Engineer: The target is beta-hydroxyacyl-ACP dehydratase: MATEEILNAIPHRPPFLFVDEVVEQTEDSLTTRRYVSEAEAFFEGHYPGNPIMPGVLISEAVFQTGAICLNRLLADELAANPDMVPVLSKITDARFRGIVRPKDTLLITAKFKEKMGGFMFMSGSVKTEDGRRIMTVNFCVSLSKAADQ

The starting nanobody, numbered sequentially along its chain, is: QVQLVESGGGLVQAGGSLRLSCAASRYDSSITAMAWFRRAPGKEREFVAAIGYIIDRTYYADSVKGRFTISRDHAKNTVSLQMNSLRPEDTAVYYCAIRKRLPSYYREERYDYWGQGTRVTVSA

The predicted pose of the binder on its target:
Amino acid sequence: MATEEILNAIPHRPPFLFVDEVVEQTEDSLTTRRYVSEAEAFFEGHYPGNPIMPGVLISEAVFQTGAICLNRLLADELAANPDMVPVLSKITDARFRGIVRPKDTLLITAKFKEKMGGFMFMSGSVKTEDGRRIMTVNFCVSLSKAADQ
Amino acid sequence: QVQLVESGGGLVQAGGSLRLSCAASRYDSSITAMAWFRRAPGKEREFVAAIGYIIDRTYYADSVKGRFTISRDHAKNTVSLQMNSLRPEDTAVYYCAIRKRLPSYYREERYDYWGQGTRVTVSA
Repeated sequence: MATEEILNAIPHRPPFLFVDEVVEQTEDSLTTRRYVSEAEAFFEGHYPGNPIMPGVLISEAVFQTGAICLNRLLADELAANPDMVPVLSKITDARFRGIVRPKDTLLITAKFKEKMGGFMFMSGSVKTEDGRRIMTVNFCVSLSKAADQ
Repeated sequence: QVQLVESGGGLVQAGGSLRLSCAASRYDSSITAMAWFRRAPGKEREFVAAIGYIIDRTYYADSVKGRFTISRDHAKNTVSLQMNSLRPEDTAVYYCAIRKRLPSYYREERYDYWGQGTRVTVSA
């Protein structure tokens, strides 16, 4: 179940919310935790008899973590512009290195790399709490008005 | 590689005005903010004003709010600091700086490139 900190930082809600809590942040990065419950609906179809978390949903956990990260890094700007939200605009390189199964706990890190015009370039990584490397991804976020979503 | 050149400093009487300019040698779309800092004789460098490049926002030290205005001219790669109602305690070398990181606007260690400074002297 997501903490109030998560619920206040991003607009995502069940069933499309894949982060539970913030567990670490630095001046440029933020790490979240996600327990992968065996009750997740996507295990029903992915795959029957062999539950594996879809790589695209692992990637979404990274993008949600990236949004929380940018909300904190841009707190002053967003306080003055409360209608603006981070929106994924580009994925440039996603590499899947390991499998996530029911009862795994994920540590999901997003880091700001650089701005290029109106775009914020980010890197992300996922590992399990027991140390298995799951994925890395590079992605790009821009600010957009929530009403235009 | 970006070089910063400040100009517009000088001697002015208390209550007067000066306009400082900072020219960047190249357009750089990775800039997240530009700022002015100052160093008074015998003191450490302190934050004066900043302008954000992601969302155009201005930030001011409490000591200069209402008297100083920071602005930028995108066409000329220039950031300016209009200083009105100047006081003797505004006497300092004024530096412009570029930030390419995100937090913070006021912490000098977050700024990546610095100009050489321009001297402002405010006489009583």

Analyst: Every structure and outcome here is a computed prediction, with no binding measurements behind it.

Engineer: The first step is Y59H+K100Q+R107Q. The binder's Tyr59 grazes target Asp76 and Glu77, Lys100 grazes target Phe112, and Arg107 forms a salt bridge with target Glu27. Would ordering this give me a better binder?

Analyst: No, a worse one is predicted, so the start remains the working design. The variant cannot be placed reliably, leaving its contacts unknown. Removing two positive charges, one paired with Glu27, may be the cost.

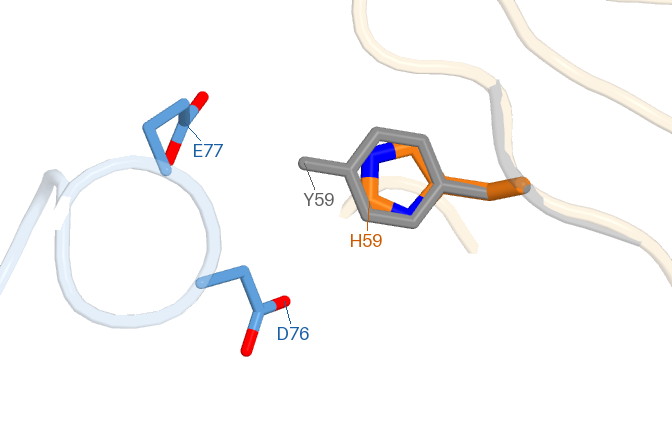
Y59H overlaid on the earlier pose, with the old side chain gray, the new one orange, and target Asp76 and Glu77 blue. Throughout, dashed lines are the polar contacts of just the one model drawn; the discussion ignores those that don't recur across predictions.

Engineer: The binder's Ser30 brushes target Lys115, Ile54 rests against target Lys115 and Met120, and Arg57 lies on target Ala80. What does S30W+I54Q+R57F do to affinity?

Analyst: It lowers predicted affinity, and no dependable pose emerges. Glutamine may be too polar for the surface Ile54 covers, though either new aromatic ring could also interfere.

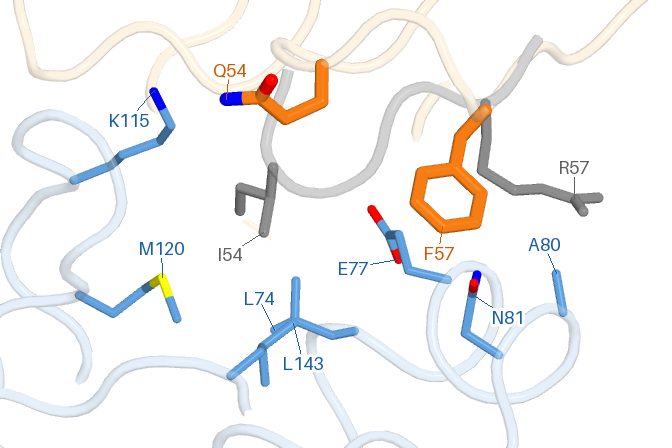
I54Q and R57F overlaid on the earlier pose, near target Ala80, Lys115 and Met120.

Engineer: In the binder's CDR3, Tyr105 lies against target Glu77 and hydrogen-bonds to it. Is Y105L harmful or helpful?

Analyst: Neither, by the prediction, and the working design keeps tyrosine. Leu105 still contacts Glu77 and makes a backbone hydrogen bond to target Asp76. The binder's CDR2 gains contacts with target Asn81, Met84 and Leu143, while its Arg107 loses the Glu27 salt bridge. These changes may roughly cancel.

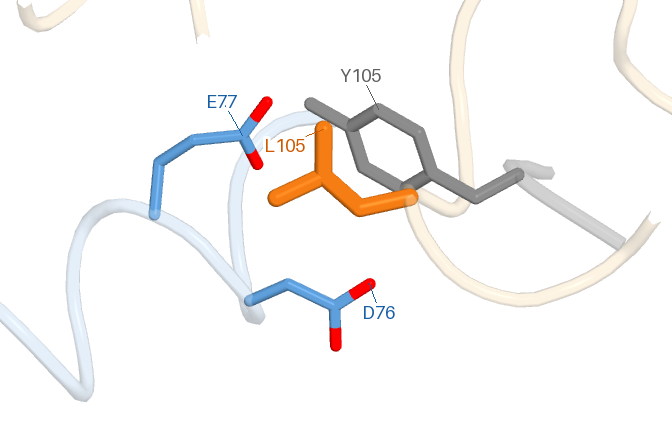
Y105L beside target Asp76 and Glu77.

Engineer: S30H+R99S+Y105R changes that same tyrosine, along with Ser30 at the edge of target Lys115 and Arg99, which has no steady partner. Does it bring stronger binding than the working design?

Analyst: No, modelled binding weakens, with no trustworthy placement. Arginine might seem suited to the target's acidic Asp76 and Glu77, but any benefit fails to show in this combination. The responsible mutation cannot be singled out.

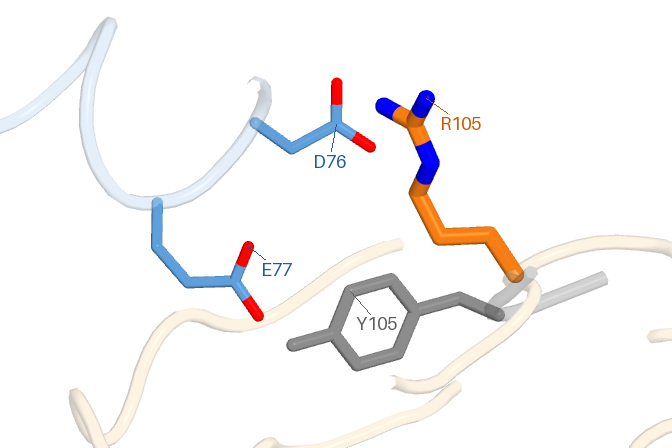
Y105R overlaid on the earlier pose, beside target Asp76 and Glu77.

Engineer: What's the likely effect of I54M alone, at the CDR2 contact with target Lys115 and Met120?

Analyst: Likely a loss in binding, and the predicted pose becomes uncertain. Methionine is also hydrophobic, so shape probably matters here. A long, flexible chain may fit less well than compact, branched isoleucine.

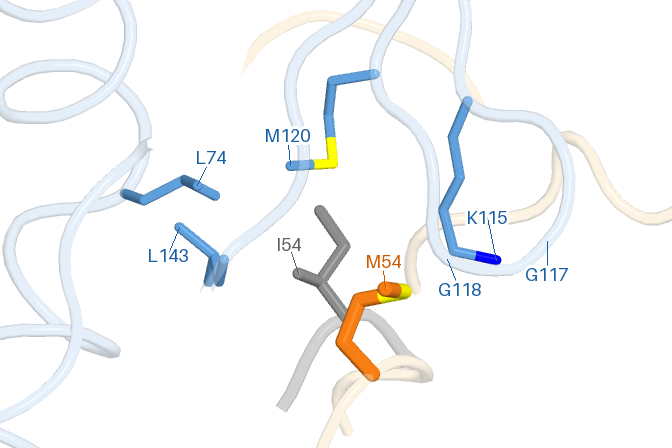
I54M overlaid on the earlier pose, among target Leu74, Lys115, Met120 and Leu143.

Engineer: The binder's Tyr53 skims target Lys115, while its Arg57 and Tyr105 meet target Ala80 and Glu77 respectively. Would Y53W+R57S+Y105L give me a better binder?

Analyst: No, it is expected to be worse, and its contacts are unresolved. Y105L alone is neutral, which casts suspicion on the bulkier tryptophan, the shorter serine, or the way the three combine.

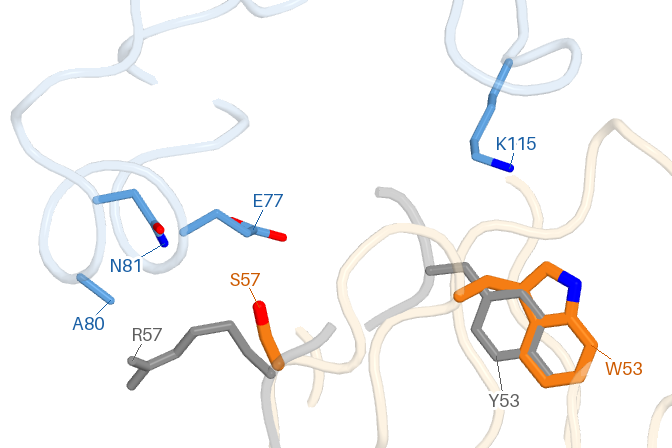
R57S and Y53W overlaid on the earlier pose, near target Ala80 and Lys115.

Engineer: Pro103 in CDR3 sits against Leu73, on a target helix. What does P103G do to affinity?

Analyst: It raises predicted affinity greatly, and the variant becomes the working design. Gly103 forms a backbone-to-backbone hydrogen bond with Leu73, although the binder's Ile54 loses contact with target Met120. Proline has no amide hydrogen to donate and restricts the backbone. Glycine supplies that hydrogen and more freedom, which probably lets the loop settle against the helix.

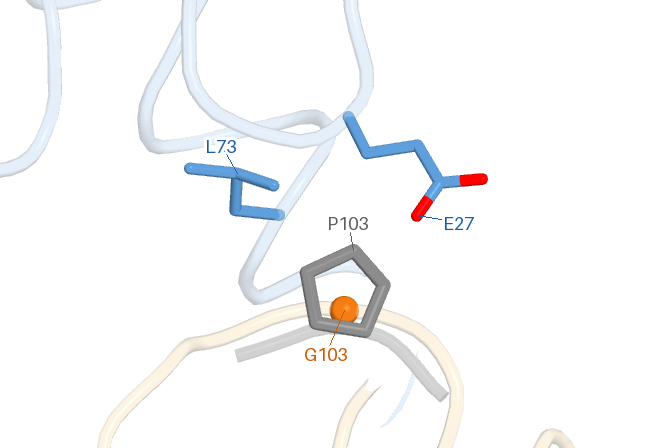
P103G with target Glu27 and Leu73.

Engineer: Take Y59F+L102F+R110L. The binder's Tyr59 grazes target Asp76 and Glu77, Leu102 nestles among target Leu73, Leu74 and Phe112, and Arg110 now forms salt bridges with target Glu27 and Asp28. Harmful or helpful?

Analyst: Very harmful, according to the prediction, which offers no reliable pose. Phenylalanine may crowd the hydrophobic patch, and leucine at 110 cannot pair with acids. Either could account for the drop.

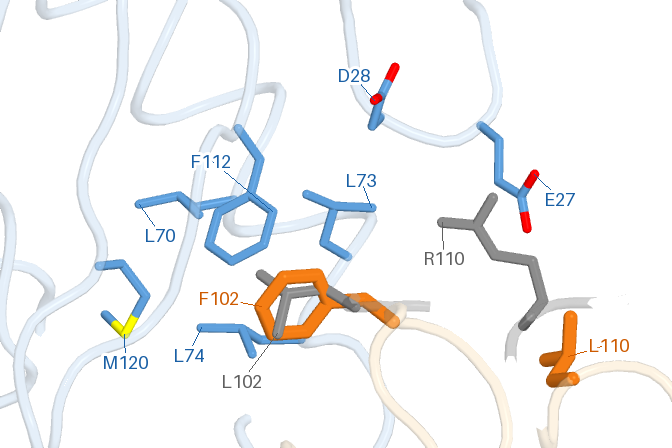
L102F and R110L with target Glu27, Asp28, Leu73, Leu74 and Phe112.

Engineer: K100H+L102A+R107D replaces the same leucine, plus Lys100 near target Phe112 and Arg107, which pairs with target Glu27. Does stronger binding result?

Analyst: No, computed binding weakens sharply, and the placement is unclear. Alanine would leave much of the hydrophobic patch uncovered, while aspartate would face an acid with a like charge. Both are plausible causes.

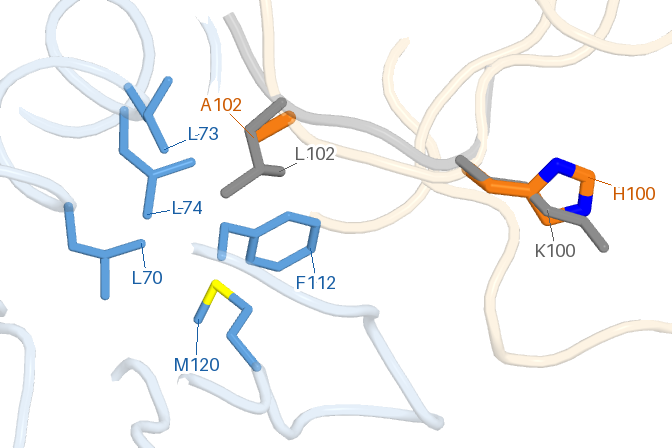
L102A and K100H overlaid on the earlier pose, near target Leu73, Leu74 and Phe112.

Engineer: The binder's Ile54 now touches target Leu74 and Lys115, with Arg57 still on target Ala80 and Arg107 bridging to target Glu27. What's the likely effect of I54P+R57H+R107N?

Analyst: Likely a large loss in binding, with no settled pose predicted. Proline could distort CDR2, and asparagine cannot keep the salt bridge. The histidine's own effect is hidden among these.

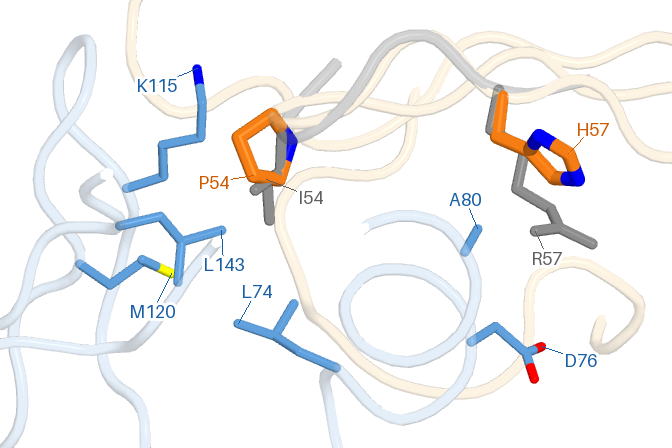
I54P and R57H overlaid on the earlier pose, near target Leu74, Ala80 and Lys115.

Engineer: Y105L+E108A+R110E alters Tyr105 on target Glu77, Glu108 with no lasting contact, and Arg110 at target Glu27 and Asp28. Would ordering it give me a better binder?

Analyst: No, the prediction is a far worse binder whose contacts cannot be read. Charge reversal at 110 is the natural suspect, since it would put a carboxylate beside two others, but it is not tested alone.

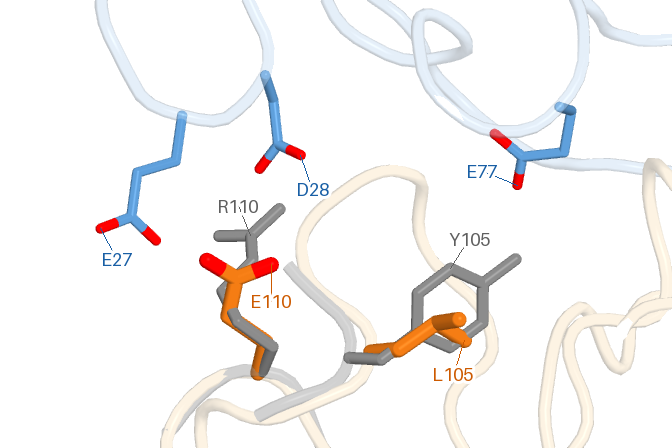
Y105L and R110E overlaid on the earlier pose, near target Glu27, Asp28 and Glu77.

Engineer: The binder's Arg101 makes only glancing contact with target Asp28 and Phe112. What does R101Y do to affinity?

Analyst: It lowers predicted affinity steeply and leaves the pose in doubt. Such light contacts don't explain so large a loss. The arginine may offer longer-range attraction to the acidic patch, or help shape CDR3.

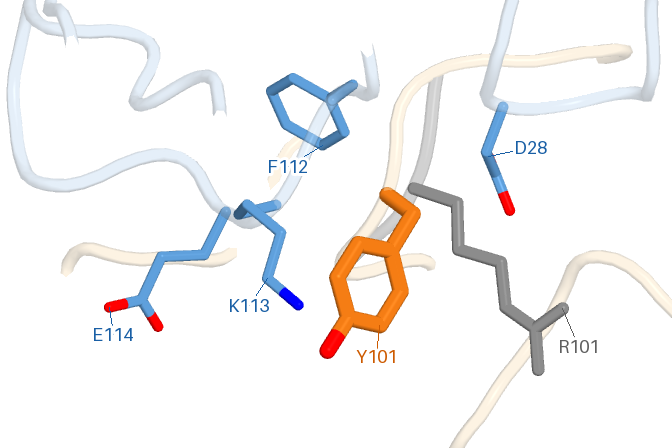
R101Y overlaid on the earlier pose, near target Asp28 and Phe112.

Engineer: Thr32 in CDR1 leans on target Lys115, while the binder's Leu102 covers the hydrophobic patch and Arg107 pairs with target Glu27. Is T32D+L102F+R107Y harmful or helpful?

Analyst: Strongly harmful, as modelled, with no clear docking position. Aspartate could in principle attract Lys115, but the step also removes a salt-bridging arginine. Phenylalanine at 102 again accompanies a large loss, which suggests a poor fit without proving it.

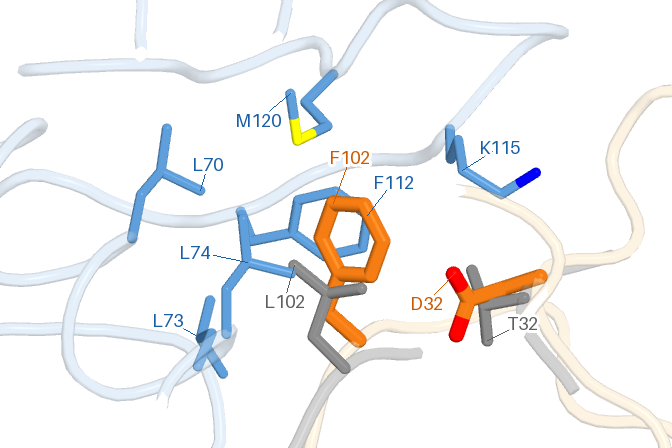
L102F and T32D with target Leu73, Leu74, Phe112 and Lys115.

Engineer: The binder's Ile55 contacts target Glu77, Asn81 and Leu143. I55R+R57N+L102Y changes it together with Arg57, on target Ala80, and Leu102, in the hydrophobic patch. Does that strengthen binding?

Analyst: No, predicted binding is much weaker, and the new contacts are uncertain. Two branched hydrophobic side chains give way to larger, more polar ones, which are probably hard to bury at these sites.

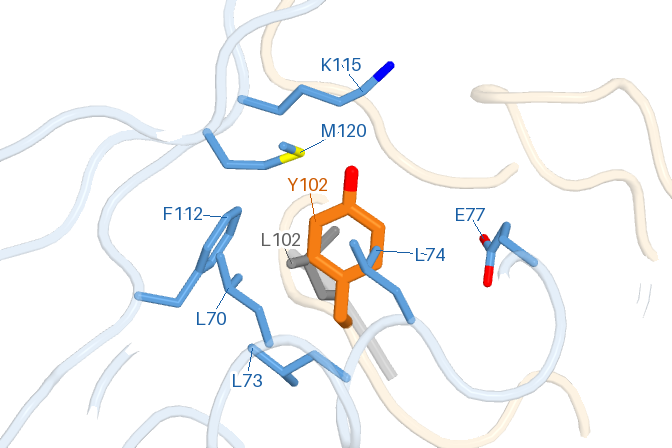
L102Y among target Leu70, Leu73, Leu74 and Phe112.

Engineer: What's the likely effect of S30G+I54L+R57H? The binder's Ser30 brushes target Lys115, Ile54 meets target Leu74 and Lys115, and Arg57 rests on target Ala80.

Analyst: A gain in binding is predicted, and all three enter the working design. Gly30 still brushes Lys115, His57 stays on Ala80, and Leu54 contacts target Glu77, Lys115 and Met120. The binder's Arg99 gains a salt bridge with Glu77, and its Tyr105 adds packing and a backbone hydrogen bond with target Asp76. Its Ile55 loses target Asn81 and Leu143. Closer engagement of the two acids may explain the gain, though this step credits no single mutation.

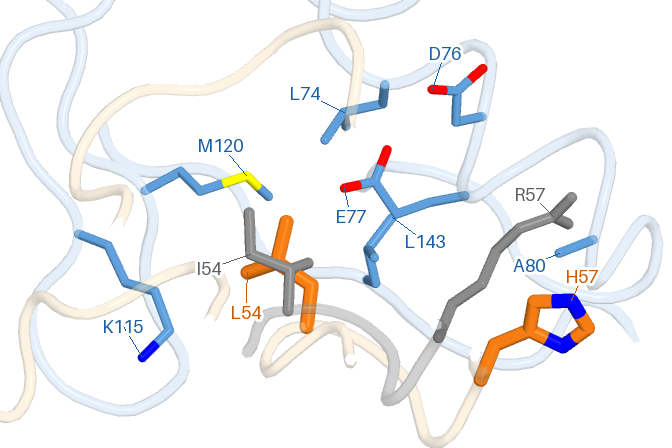
I54L and R57H with target Glu77, Ala80, Lys115 and Met120.

Engineer: H57R puts arginine back where histidine now touches target Ala80. Would that give me a better binder?

Analyst: No, a worse one in the prediction, so His57 stays. Arginine also reaches Ala80, and the binder's Ile55 regains target Asn81 and Leu143, but its Leu54 loses target Glu77. This isolates a preference for histidine in this background, perhaps because a compact ring sits more easily against small Ala80.

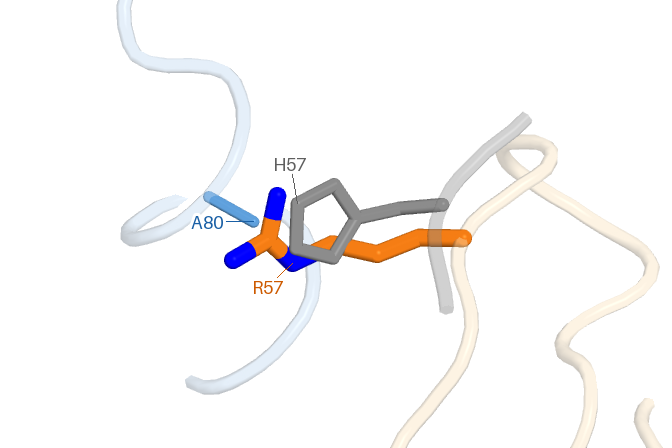
H57R beside target Ala80.

Engineer: The binder's Gly30 skims target Lys115, Leu54 touches target Glu77, Lys115 and Met120, and Tyr105 lies along target Asp76 and Glu77, hydrogen-bonding to both. What does G30S+L54I+Y105L do to affinity?

Analyst: It raises computed affinity and becomes the working design. Ser30 remains peripheral, while Ile54 fits among target Leu74, Lys115, Met120 and Leu143. Leu105 gives up the hydrogen bond to Glu77 but keeps the tyrosine's other contacts. The binder's Ile55 recovers target Asn81 and Leu143, Tyr59 reaches target Ala80, and Arg110 loses its bridge to target Asp28. Fuller CDR2 packing may be the reason, but the mutations' shares cannot be separated.

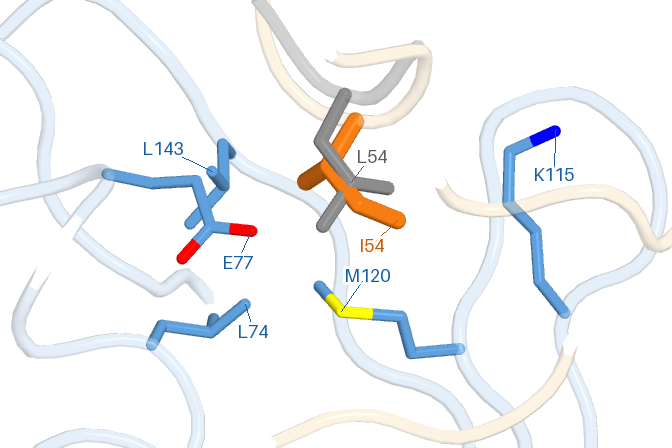
L54I among target Leu74, Glu77, Lys115, Met120 and Leu143.

Engineer: The binder's Tyr106 rests against target Asp76. Is Y106A harmful or helpful?

Analyst: Harmful, the prediction suggests, so the tyrosine stays. Ala106 has no steady target contact, and neighboring Leu105 loses target Glu77. The ring probably both covers Asp76 and supports this stretch of CDR3.

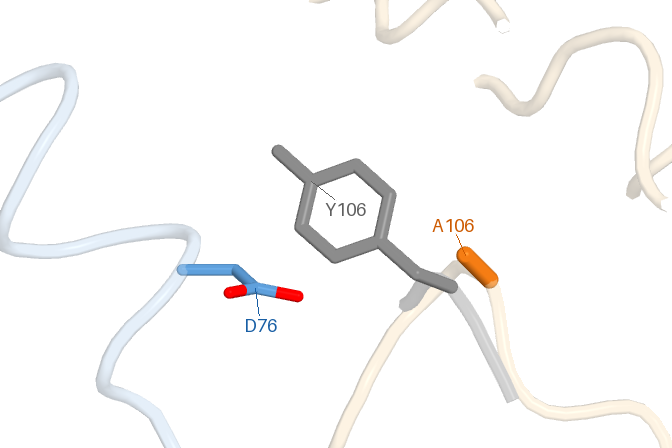
Y106A beside target Asp76.

Engineer: Which design comes out best overall?

Analyst: The one carrying R57H+P103G+Y105L relative to the start. It is predicted to bind far better than the starting nanobody, with a confidently modelled interface: QVQLVESGGGLVQAGGSLRLSCAASRYDSSITAMAWFRRAPGKEREFVAAIGYIIDHTYYADSVKGRFTISRDHAKNTVSLQMNSLRPEDTAVYYCAIRKRLGSLYREERYDYWGQGTRVTVSA

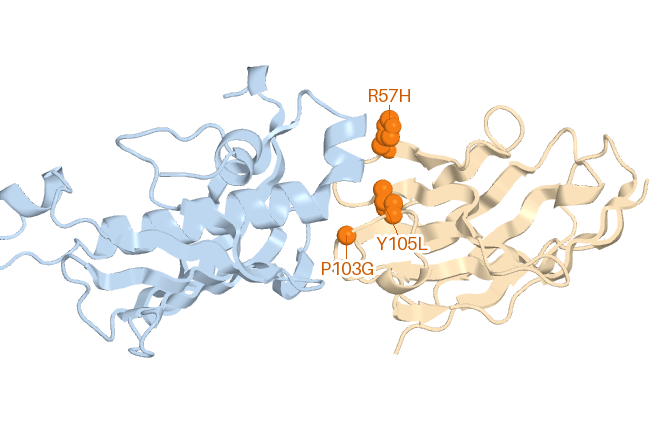
The whole final complex, with the target pale blue, the binder pale orange, and the side chains that differ from the start as orange spheres.

Engineer: What does this target want from a binder?

Analyst: The predictions favor branched hydrophobic side chains at the center. The binder's Leu102 covers target Leu73, Leu74 and Phe112, while its Ile54 and Ile55 together cover target Leu74, Met84, Met120 and Leu143. Leucine at 54 also appears in an improved design. The clearest single gain is glycine at 103, whose backbone bonds to target Leu73.

Along the target's Asp76, Glu77 and Ala80, they favor histidine over arginine at binder position 57, tyrosine over alanine at 106, and either leucine or tyrosine at 105. CDR1 holds target Lys115 and Gly117 through backbone hydrogen bonds. Positive charge appears to suit the acidic edges, where the binder's Arg99 pairs with target Glu77 and its Arg101 and Arg110 meet target Glu27.

They argue directly against methionine at 54 and tyrosine at 101. With less certainty, because those mutations come in groups, they also discourage shrinking Leu102 or making it aromatic, putting glutamine or proline at 54, and removing the positive charge at 107 or 110.